# Substitutions in a minibinder against a SUI1 domain-containing protein

The starting design is a helical minibinder of 73 residues that rests its second and third helices, and the loop between them, against a SUI1 domain-containing protein. The target sequence may represent a single domain of that protein.

Target sequence: MSKKKNTSGIVYSTDPNFSFEREHRESAVTLPPAEQPLKVKLDTKKRAGKVVTLIDGFIGKDEDLEKLGKELKTKCGTGGSVKDGQVLIQGDYKDKIVKWLQDWGYKPALK

Starting design: SLKERLDMLEEALEALKGFTIESRIREFGRIRKRHNEEMGWYNEDDEIYKRIQEINHQFIDLRDEYEERLRRQ

Modelled complex:
Amino acid sequence: MSKKKNTSGIVYSTDPNFSFEREHRESAVTLPPAEQPLKVKLDTKKRAGKVVTLIDGFIGKDEDLEKLGKELKTKCGTGGSVKDGQVLIQGDYKDKIVKWLQDWGYKPALK
Amino acid sequence: SLKERLDMLEEALEALKGFTIESRIREFGRIRKRHNEEMGWYNEDDEIYKRIQEINHQFIDLRDEYEERLRRQ
Repeated sequence: MSKKKNTSGIVYSTDPNFSFEREHRESAVTLPPAEQPLKVKLDTKKRAGKVVTLIDGFIGKDEDLEKLGKELKTKCGTGGSVKDGQVLIQGDYKDKIVKWLQDWGYKPALK
Repeated sequence: SLKERLDMLEEALEALKGFTIESRIREFGRIRKRHNEEMGWYNEDDEIYKRIQEINHQFIDLRDEYEERLRRQ
């Protein structure tokens, strides 16, 4: 009941200034794995020589992204987080993550 | 702390010597899972951090090889 009154009758469609809110959270439908435009890459910028594996491009509900992130963190057994529509995994797990995503039905960007 | 995690992982590896591969994967995996949710970002370019990553990659290789064998039954 947090948004019970709208001038036009629909909850949140009236706010043209909400662009940063809508970028990665309001995808109401999670694409099937084979349709996800996932990219897996390594990021070493500003990390003192440490490597982070990034999984980007997920389209869907935040809870589904969090589930994917948890599965990846569990498989890798290292630090990680879900942030700004991305899964971040501490360490170089790119090749392993690409293979696991393929095993699970995703088609991450190849080479 | 990072040192405490390394000590725990090394203790687990030693304690699981002599167990079957399946048991080592199961029990070491359980120990890893217990501490996964407490993993923070490491800010140190540290030999301890590197050893933890080495142990982790070795475990992943063992687990993935074992699971591959099961798929070939």

All structures here are computed, and every effect on binding is a prediction that no experiment has checked.

Binder helix 3 supplies most of the interface. Its I60 lies among target C76, Y93, K96 and W100, with binder H57 also against Y93. Binder Q53 hydrogen-bonds to target T78 and Y93, N56 to Y93 and the C76 backbone, R63 to the K75 backbone, and D64 to W100. Binder D61 and E67 form salt bridges with target K96 and K75, respectively, and binder Y49 leans on target K50 and Q90.

In the binder's loop, W41 covers target strand residues V52, G80, L88 and Q90. From helix 2, R32, N36 and M39 meet the target stretch from C76 to T78. Each step is compared with the reference, the best design so far, which at first is the starting design.

## Step 1: D45->R

D45->R is predicted to be strongly deleterious. D45 sits in the binder's loop without a lasting target contact, and the variant cannot be placed reliably, so contacts offer no explanation. One possibility is that reversing the charge is unfavorable near target K50. The reference keeps D45.

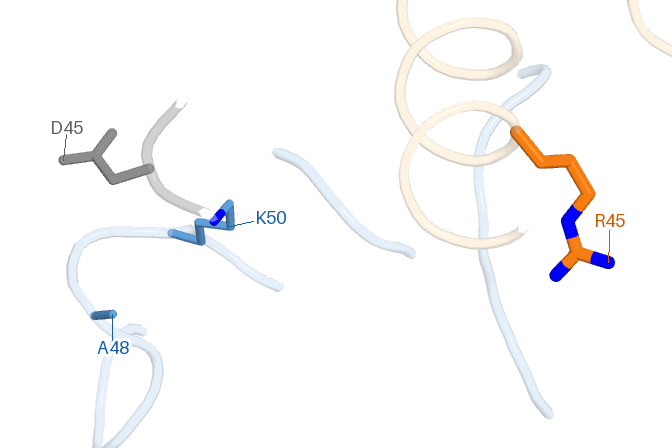
D45->R near target A48 and K50, with the variant laid onto the reference pose, the old side chain in gray, the new one in orange and target residues in blue. In every panel, a dashed line is a polar contact in that particular model; the text counts only contacts that most of the models share.

## Step 2: D64->K

D64->K, in helix 3, is expected to hurt badly. The aspartate accepts a hydrogen bond from target W100, whereas the lysine variant has no dependable binding mode. Lysine cannot accept that bond, and its charge probably sits poorly near target K75 and K96. D64 stays.

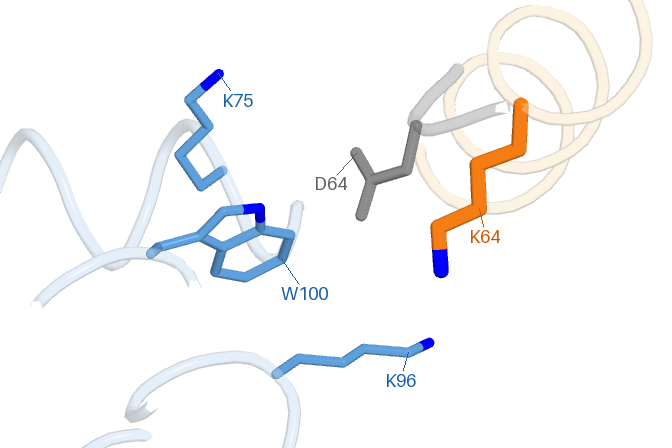
Binder D64->K with target K75, K96 and W100.

## Step 3: Q53->I

The helix 3 substitution Q53->I is predicted to be harmful. Glutamine hydrogen-bonds to target T78 and Y93, and with isoleucine the binder's position becomes uncertain. A branched hydrocarbon offers nothing to those two hydroxyl groups, which likely accounts for the loss. Q53 is retained.

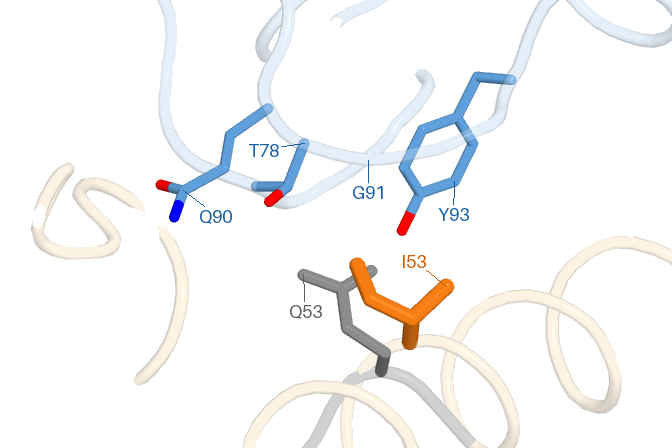
Binder Q53->I among target T78, Q90, G91 and Y93.

## Step 4: Y49->R

Y49->R, early in helix 3, is expected to hurt. The tyrosine lies against target K50 and Q90, but the arginine variant yields no trustworthy arrangement. An aromatic ring can cover the aliphatic part of a lysine, while a second positive charge may repel it. The substitution is dropped.

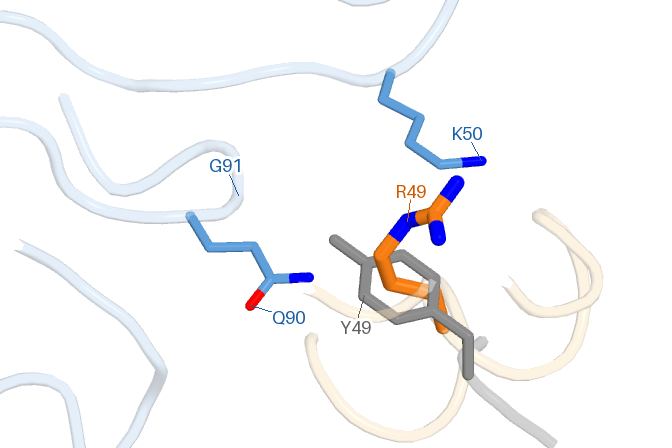
Binder Y49->R beside target K50, Q90 and G91.

## Step 5: N56->E

N56->E is predicted to be deleterious. From the middle of helix 3, asparagine links the target C76 backbone and Y93 through hydrogen bonds, and the glutamate variant's contacts are unresolved. The site probably suits a short, neutral amide that can both donate and accept. The reference is unchanged.

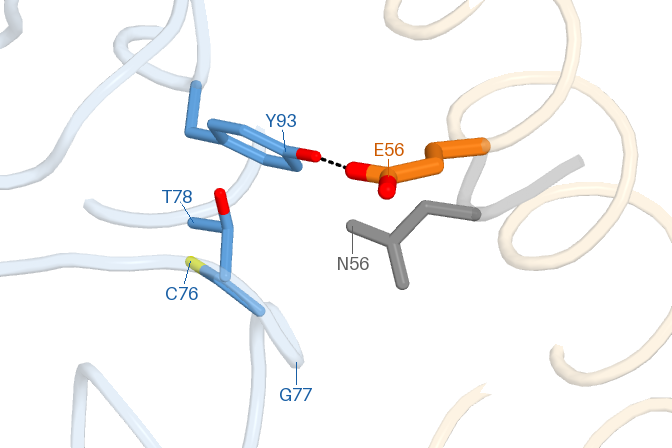
Binder N56->E with target C76, G77, T78 and Y93.

## Step 6: H57->N

At the next position along helix 3, H57->N is expected to hurt. Histidine rests on target Y93, and without it the complex is not modeled with confidence. Asparagine remains polar but is smaller, so the reach and shape of the imidazole may matter. H57 stays.

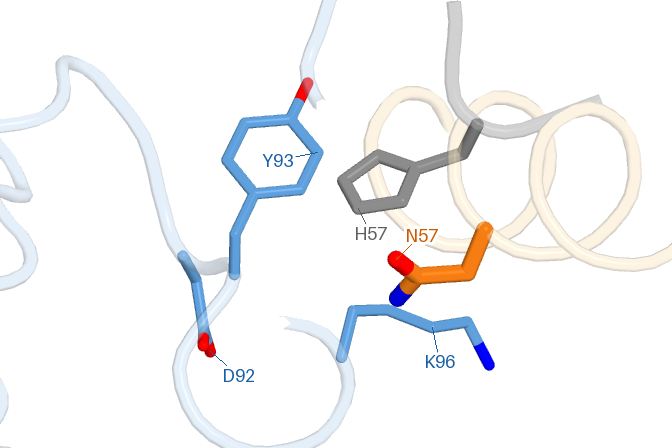
Binder H57->N facing target D92, Y93 and K96.

## Step 7: N56->L and H57->M

Together, N56->L and H57->M are predicted to be harmful. The original pair engages target Y93 and the C76 backbone, while the variant has no well-defined placement. Leucine cannot reproduce the asparagine's hydrogen bonds, a plausible cost, though the two substitutions cannot be judged separately. Neither is kept.

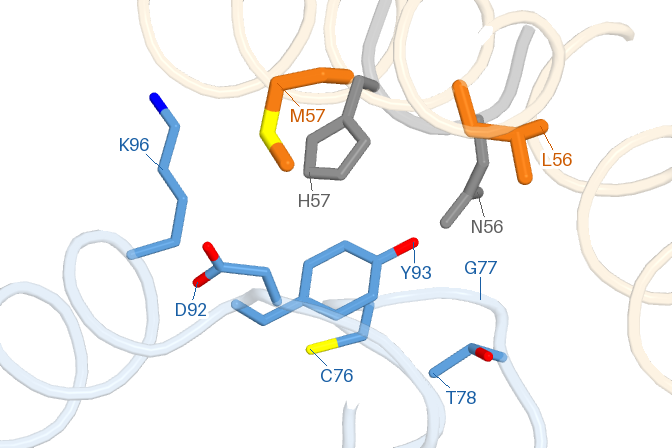
Binder N56->L and H57->M with target C76, G77, T78, D92, Y93 and K96.

## Step 8: N36->Y

N36->Y, in helix 2, is predicted to be beneficial. Asparagine touches only target G77, whereas tyrosine spreads across K73, G77 and T78. The backbone of binder Y42 also gains a hydrogen bond to target Q90. Glycine leaves the target's main chain exposed, and a broad ring plausibly covers that surface better than a small amide. This variant becomes the reference.

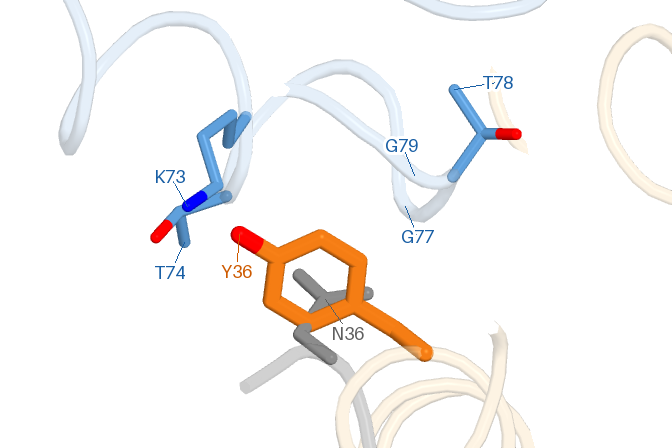
Binder N36->Y against target K73, T74, G77, T78 and G79.

## Step 9: N43->F and H57->M

The combination of N43->F and H57->M is expected to hurt. In the binder's loop, N43 only grazes target R47 and K50, and phenylalanine settles against both. In the current reference, binder H57 lies on target Y93 and K96 and hydrogen-bonds to K96 and the D92 backbone. Methionine preserves the packing but neither bond, and binder Q53 stops packing against Y93. These losses may outweigh the added loop contact. The pair is set aside.

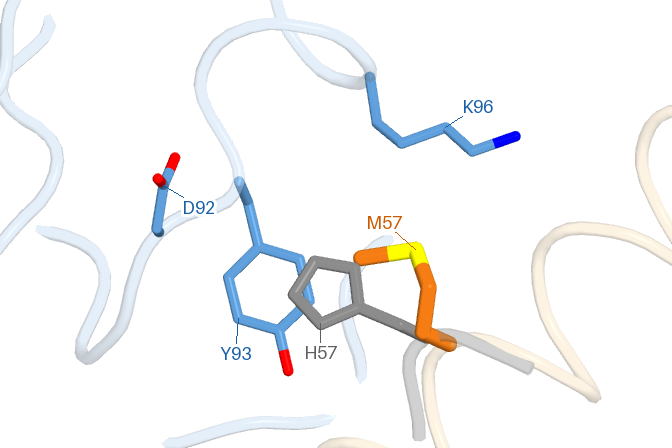
Binder H57->M with target D92, Y93 and K96.

## Step 10: D61->E

D61->E, in helix 3, is predicted to be deleterious. Either acid forms a salt bridge with target K96, but the surroundings change. K96 loses its contacts with binder H57 and pairs with binder D64, the bridge from binder E67 to target K75 disappears, and binder R71 approaches the like charge of target K99. The extra methylene seems to disturb the network around K96, so the reference keeps D61.

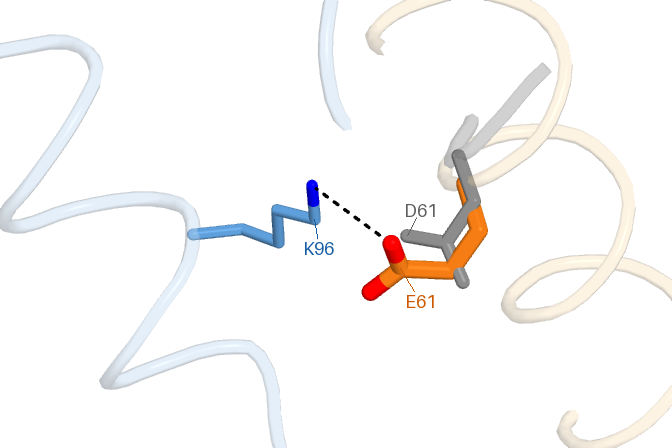
Binder D61->E next to target K96.

## Step 11: I52->S

I52->S is expected to hurt. Neither side chain at this helix 3 position holds a contact with the target. Elsewhere, binder Q53 gains a hydrogen bond to the target D92 backbone, while binder R32, Y36 and W41 lose contacts with the target K75 backbone, K73 and L88, respectively. The effect appears indirect and its cause is unclear. The reference stands.

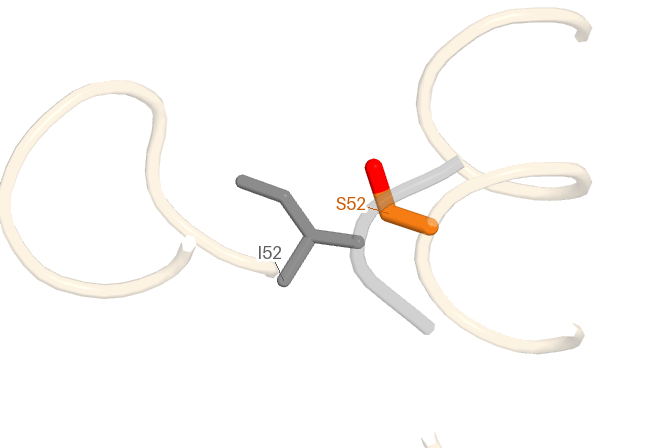
Binder I52->S, with no target residue close enough to draw.

## Step 12: R32->L and Y36->T

In helix 2, R32->L with Y36->T is predicted to be very harmful. R32 hydrogen-bonds to the target backbone at K75 and C76, and Y36 covers target K73, G77 and T78. The variant finds no convincing fit. Leucine cannot donate to backbone carbonyls and threonine has far less surface than tyrosine, so either could contribute. Both are discarded.

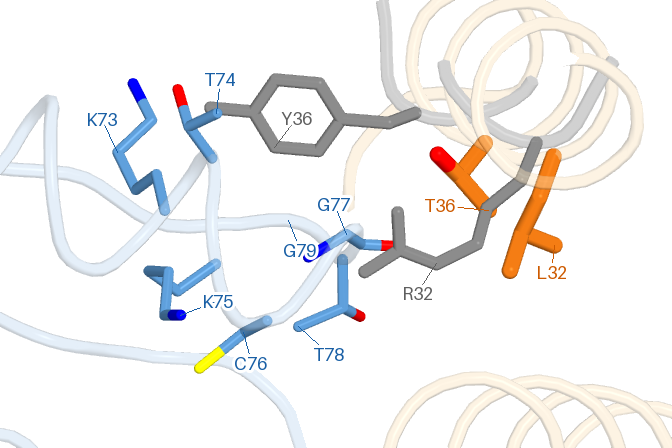
Binder R32->L and Y36->T laid onto the reference pose, alongside target K73 through G79.

## Step 13: I21->T and I52->S

I21->T together with I52->S is expected to help greatly. Position 21 lies in a binder loop, and neither position has a persistent target contact before or after. Binder Y49 gains a hydrogen bond to the target V51 backbone. Binder R32 comes to rest on target G77 and gives up its bond to the K75 backbone, while binder Y36 leaves K73 and G77.

Because I52->S alone is predicted to hurt this same reference, T21 makes the difference when S52 is present. Whether it would help alone is unknown, and the contacts do not show how it acts, although a shift in the binder's own packing is conceivable. Both substitutions enter the reference.

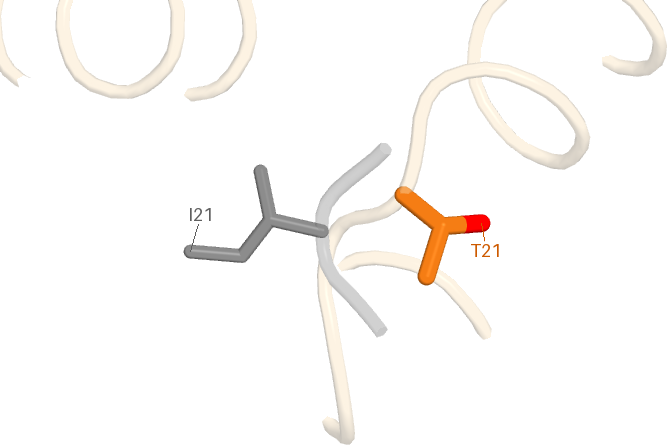
Binder I21->T, with the old binder laid onto the new pose and no target residue near enough to draw.

## Step 14: D61->E

On the updated reference, D61->E is predicted to be strongly deleterious. The aspartate's salt bridge with target K96 gives way to a marginal contact, and binder H57 no longer lies against K96. Binder R32 loses target C76 and G77, though binder Y36 picks up G79. Both tests of glutamate separate H57 from K96, suggesting that length matters here as well as charge. D61 stays.

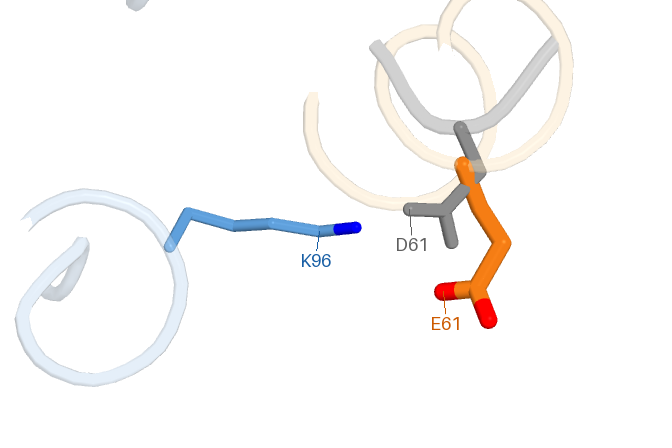
Binder D61->E and target K96.

## Step 15: G29->K and N43->F

G29->K with N43->F is predicted to be helpful. Position 29 in helix 2 has no stable target contact with either residue, and position 43 only brushes target K50 before and after, so contacts do not explain the gain. Replacing glycine may steady the helix, but neither substitution is tested alone. The result does show that F43, part of the harmful pair in step 9, can belong to an improved design. Both are carried forward.

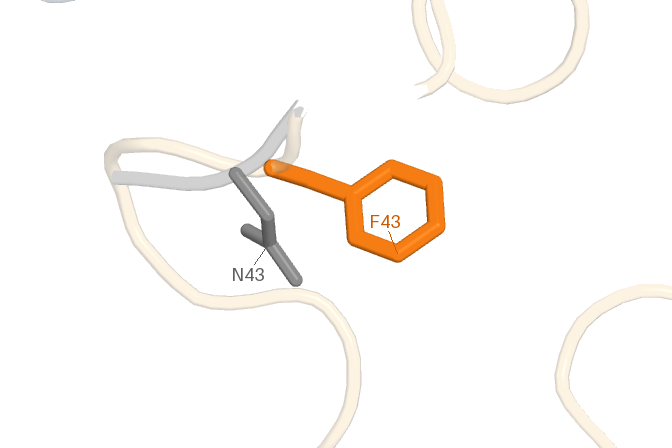
Binder N43->F, with no target residue within drawing distance.

## Step 16: H57->R and E67->K

The helix 3 pair H57->R and E67->K is expected to hurt severely. Arginine keeps the histidine's contact with target Y93 but loses K96 and the hydrogen bond to the D92 backbone. E67 only skims target K75 in this reference, and K67 holds no contact. Binder Q53 also loses its bond to D92 and binder D64 its salt bridge with K75, while the binder W41 backbone gains a bond to target Q90. Added positive charge probably suits this lysine-bearing face poorly. The pair is rejected.

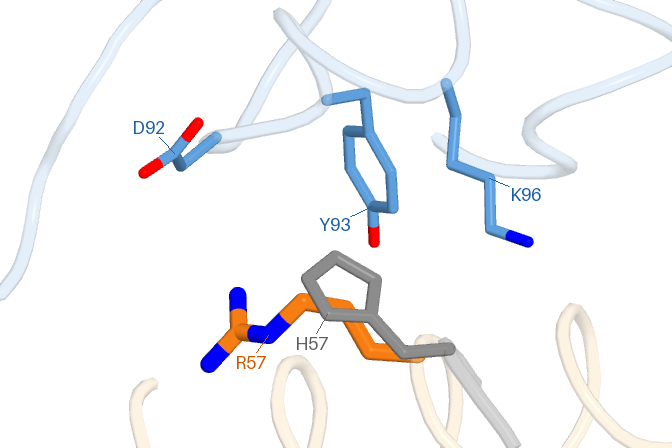
Binder H57->R near target D92, Y93 and K96.

## Step 17: H57->M and I60->M

H57->M combined with I60->M is predicted to be harmful. M60 touches the same target residues as isoleucine: C76, Y93, K96 and W100. M57 stays against Y93 and K96 but lacks the bond to the target D92 backbone. Binder Q53 gains packing with Y93 and binder D64 a salt bridge with K96, while binder R63 loses packing with target K75. The missing bond or the flexibility of two methionines may be responsible. Neither is adopted.

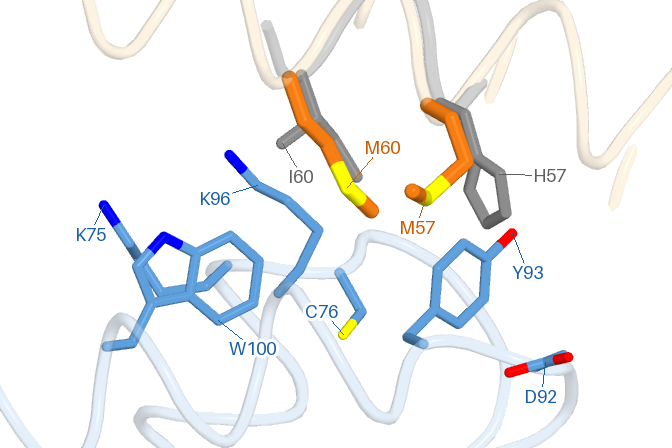
Binder H57->M and I60->M among target K75, C76, D92, Y93, K96 and W100.

## Step 18: R32->Y and H57->F

R32->Y with H57->F is predicted to be highly deleterious. R32 bonds to the target C76 backbone and lies on G77, whereas tyrosine makes only glancing contact with target G77 and Y93. F57 retains packing with target Y93 and K96 but cannot bond to D92. Binder Y49 and D64 lose their hydrogen bonds to target V51 and W100, and binder Y36 gains contact with G79. Aromatic bulk apparently cannot replace the polar links to the target's main chain. R32 and H57 remain.

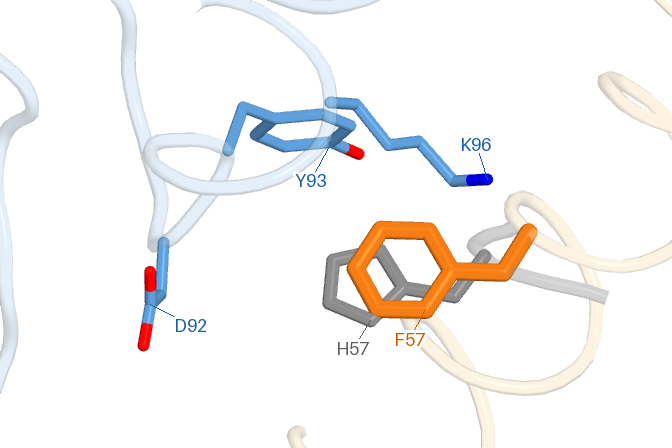
Binder H57->F beside target D92, Y93 and K96.

## Step 19: Y42->H

The loop substitution Y42->H is expected to hurt substantially. Y42 touches target Q90 in the starting design, but here neither it nor histidine maintains a target contact, leaving the result unexplained. Tyrosine may support the loop that presents binder W41. The reference keeps Y42.

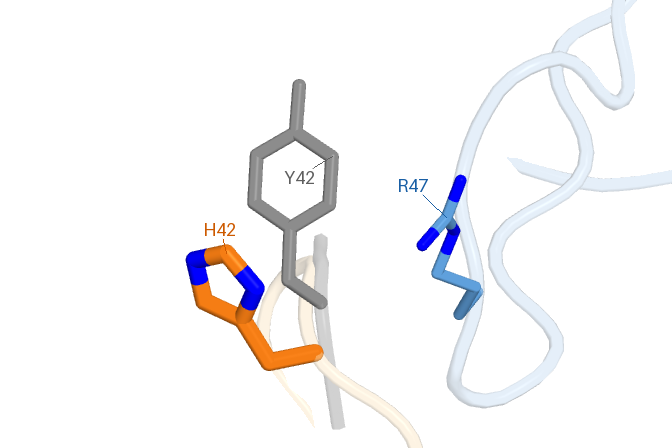
Binder Y42->H with target R47.

## The final design

The best design is the reference from step 15, carrying I21->T, G29->K, N36->Y, N43->F and I52->S. Together these substitutions are predicted to be strongly beneficial relative to the start, and the interface is modeled with confidence.

Final sequence: SLKERLDMLEEALEALKGFTTESRIREFKRIRKRHYEEMGWYFEDDEIYKRSQEINHQFIDLRDEYEERLRRQ

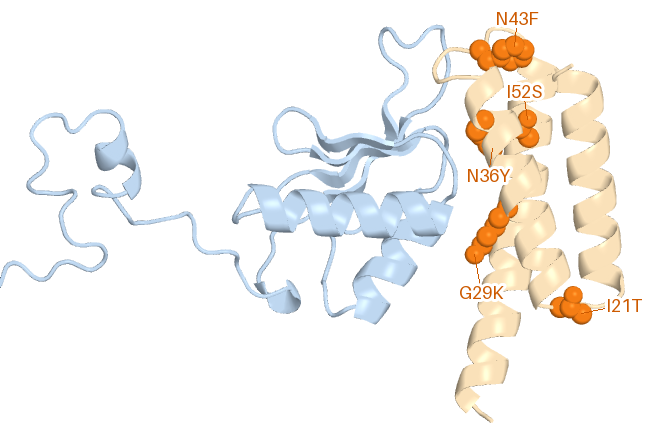
The whole final complex, with the target in pale blue, the binder in pale orange and side chains that differ from the start as orange spheres.

## What this target wants from a binder

The predictions favor hydrophobic anchors surrounded by well-fitted polar groups. Binder I60 sits against target C76, Y93, K96 and W100, and binder W41 covers the target's strands, although neither is varied alone. Around them, the favored binder residues are amides at 53 and 56, histidine at 57, arginine at 32 and tyrosine at 49. All five hydrogen-bond to the target backbone in the final model. Tyrosine is also favored at binder position 36, over target T78.

The target's lysines are met by acids, with binder D46, D61 and D64 pairing with target K50, K96 and K75, respectively. The predictions argue against lengthening D61, placing positive charge at binder positions 45, 49 or 64, or trading the central hydrogen bonds for nonpolar bulk. Away from direct contact, they favor keeping binder Y42 and adopting T21 with S52 and K29 with F43 as pairs, while avoiding S52 on its own.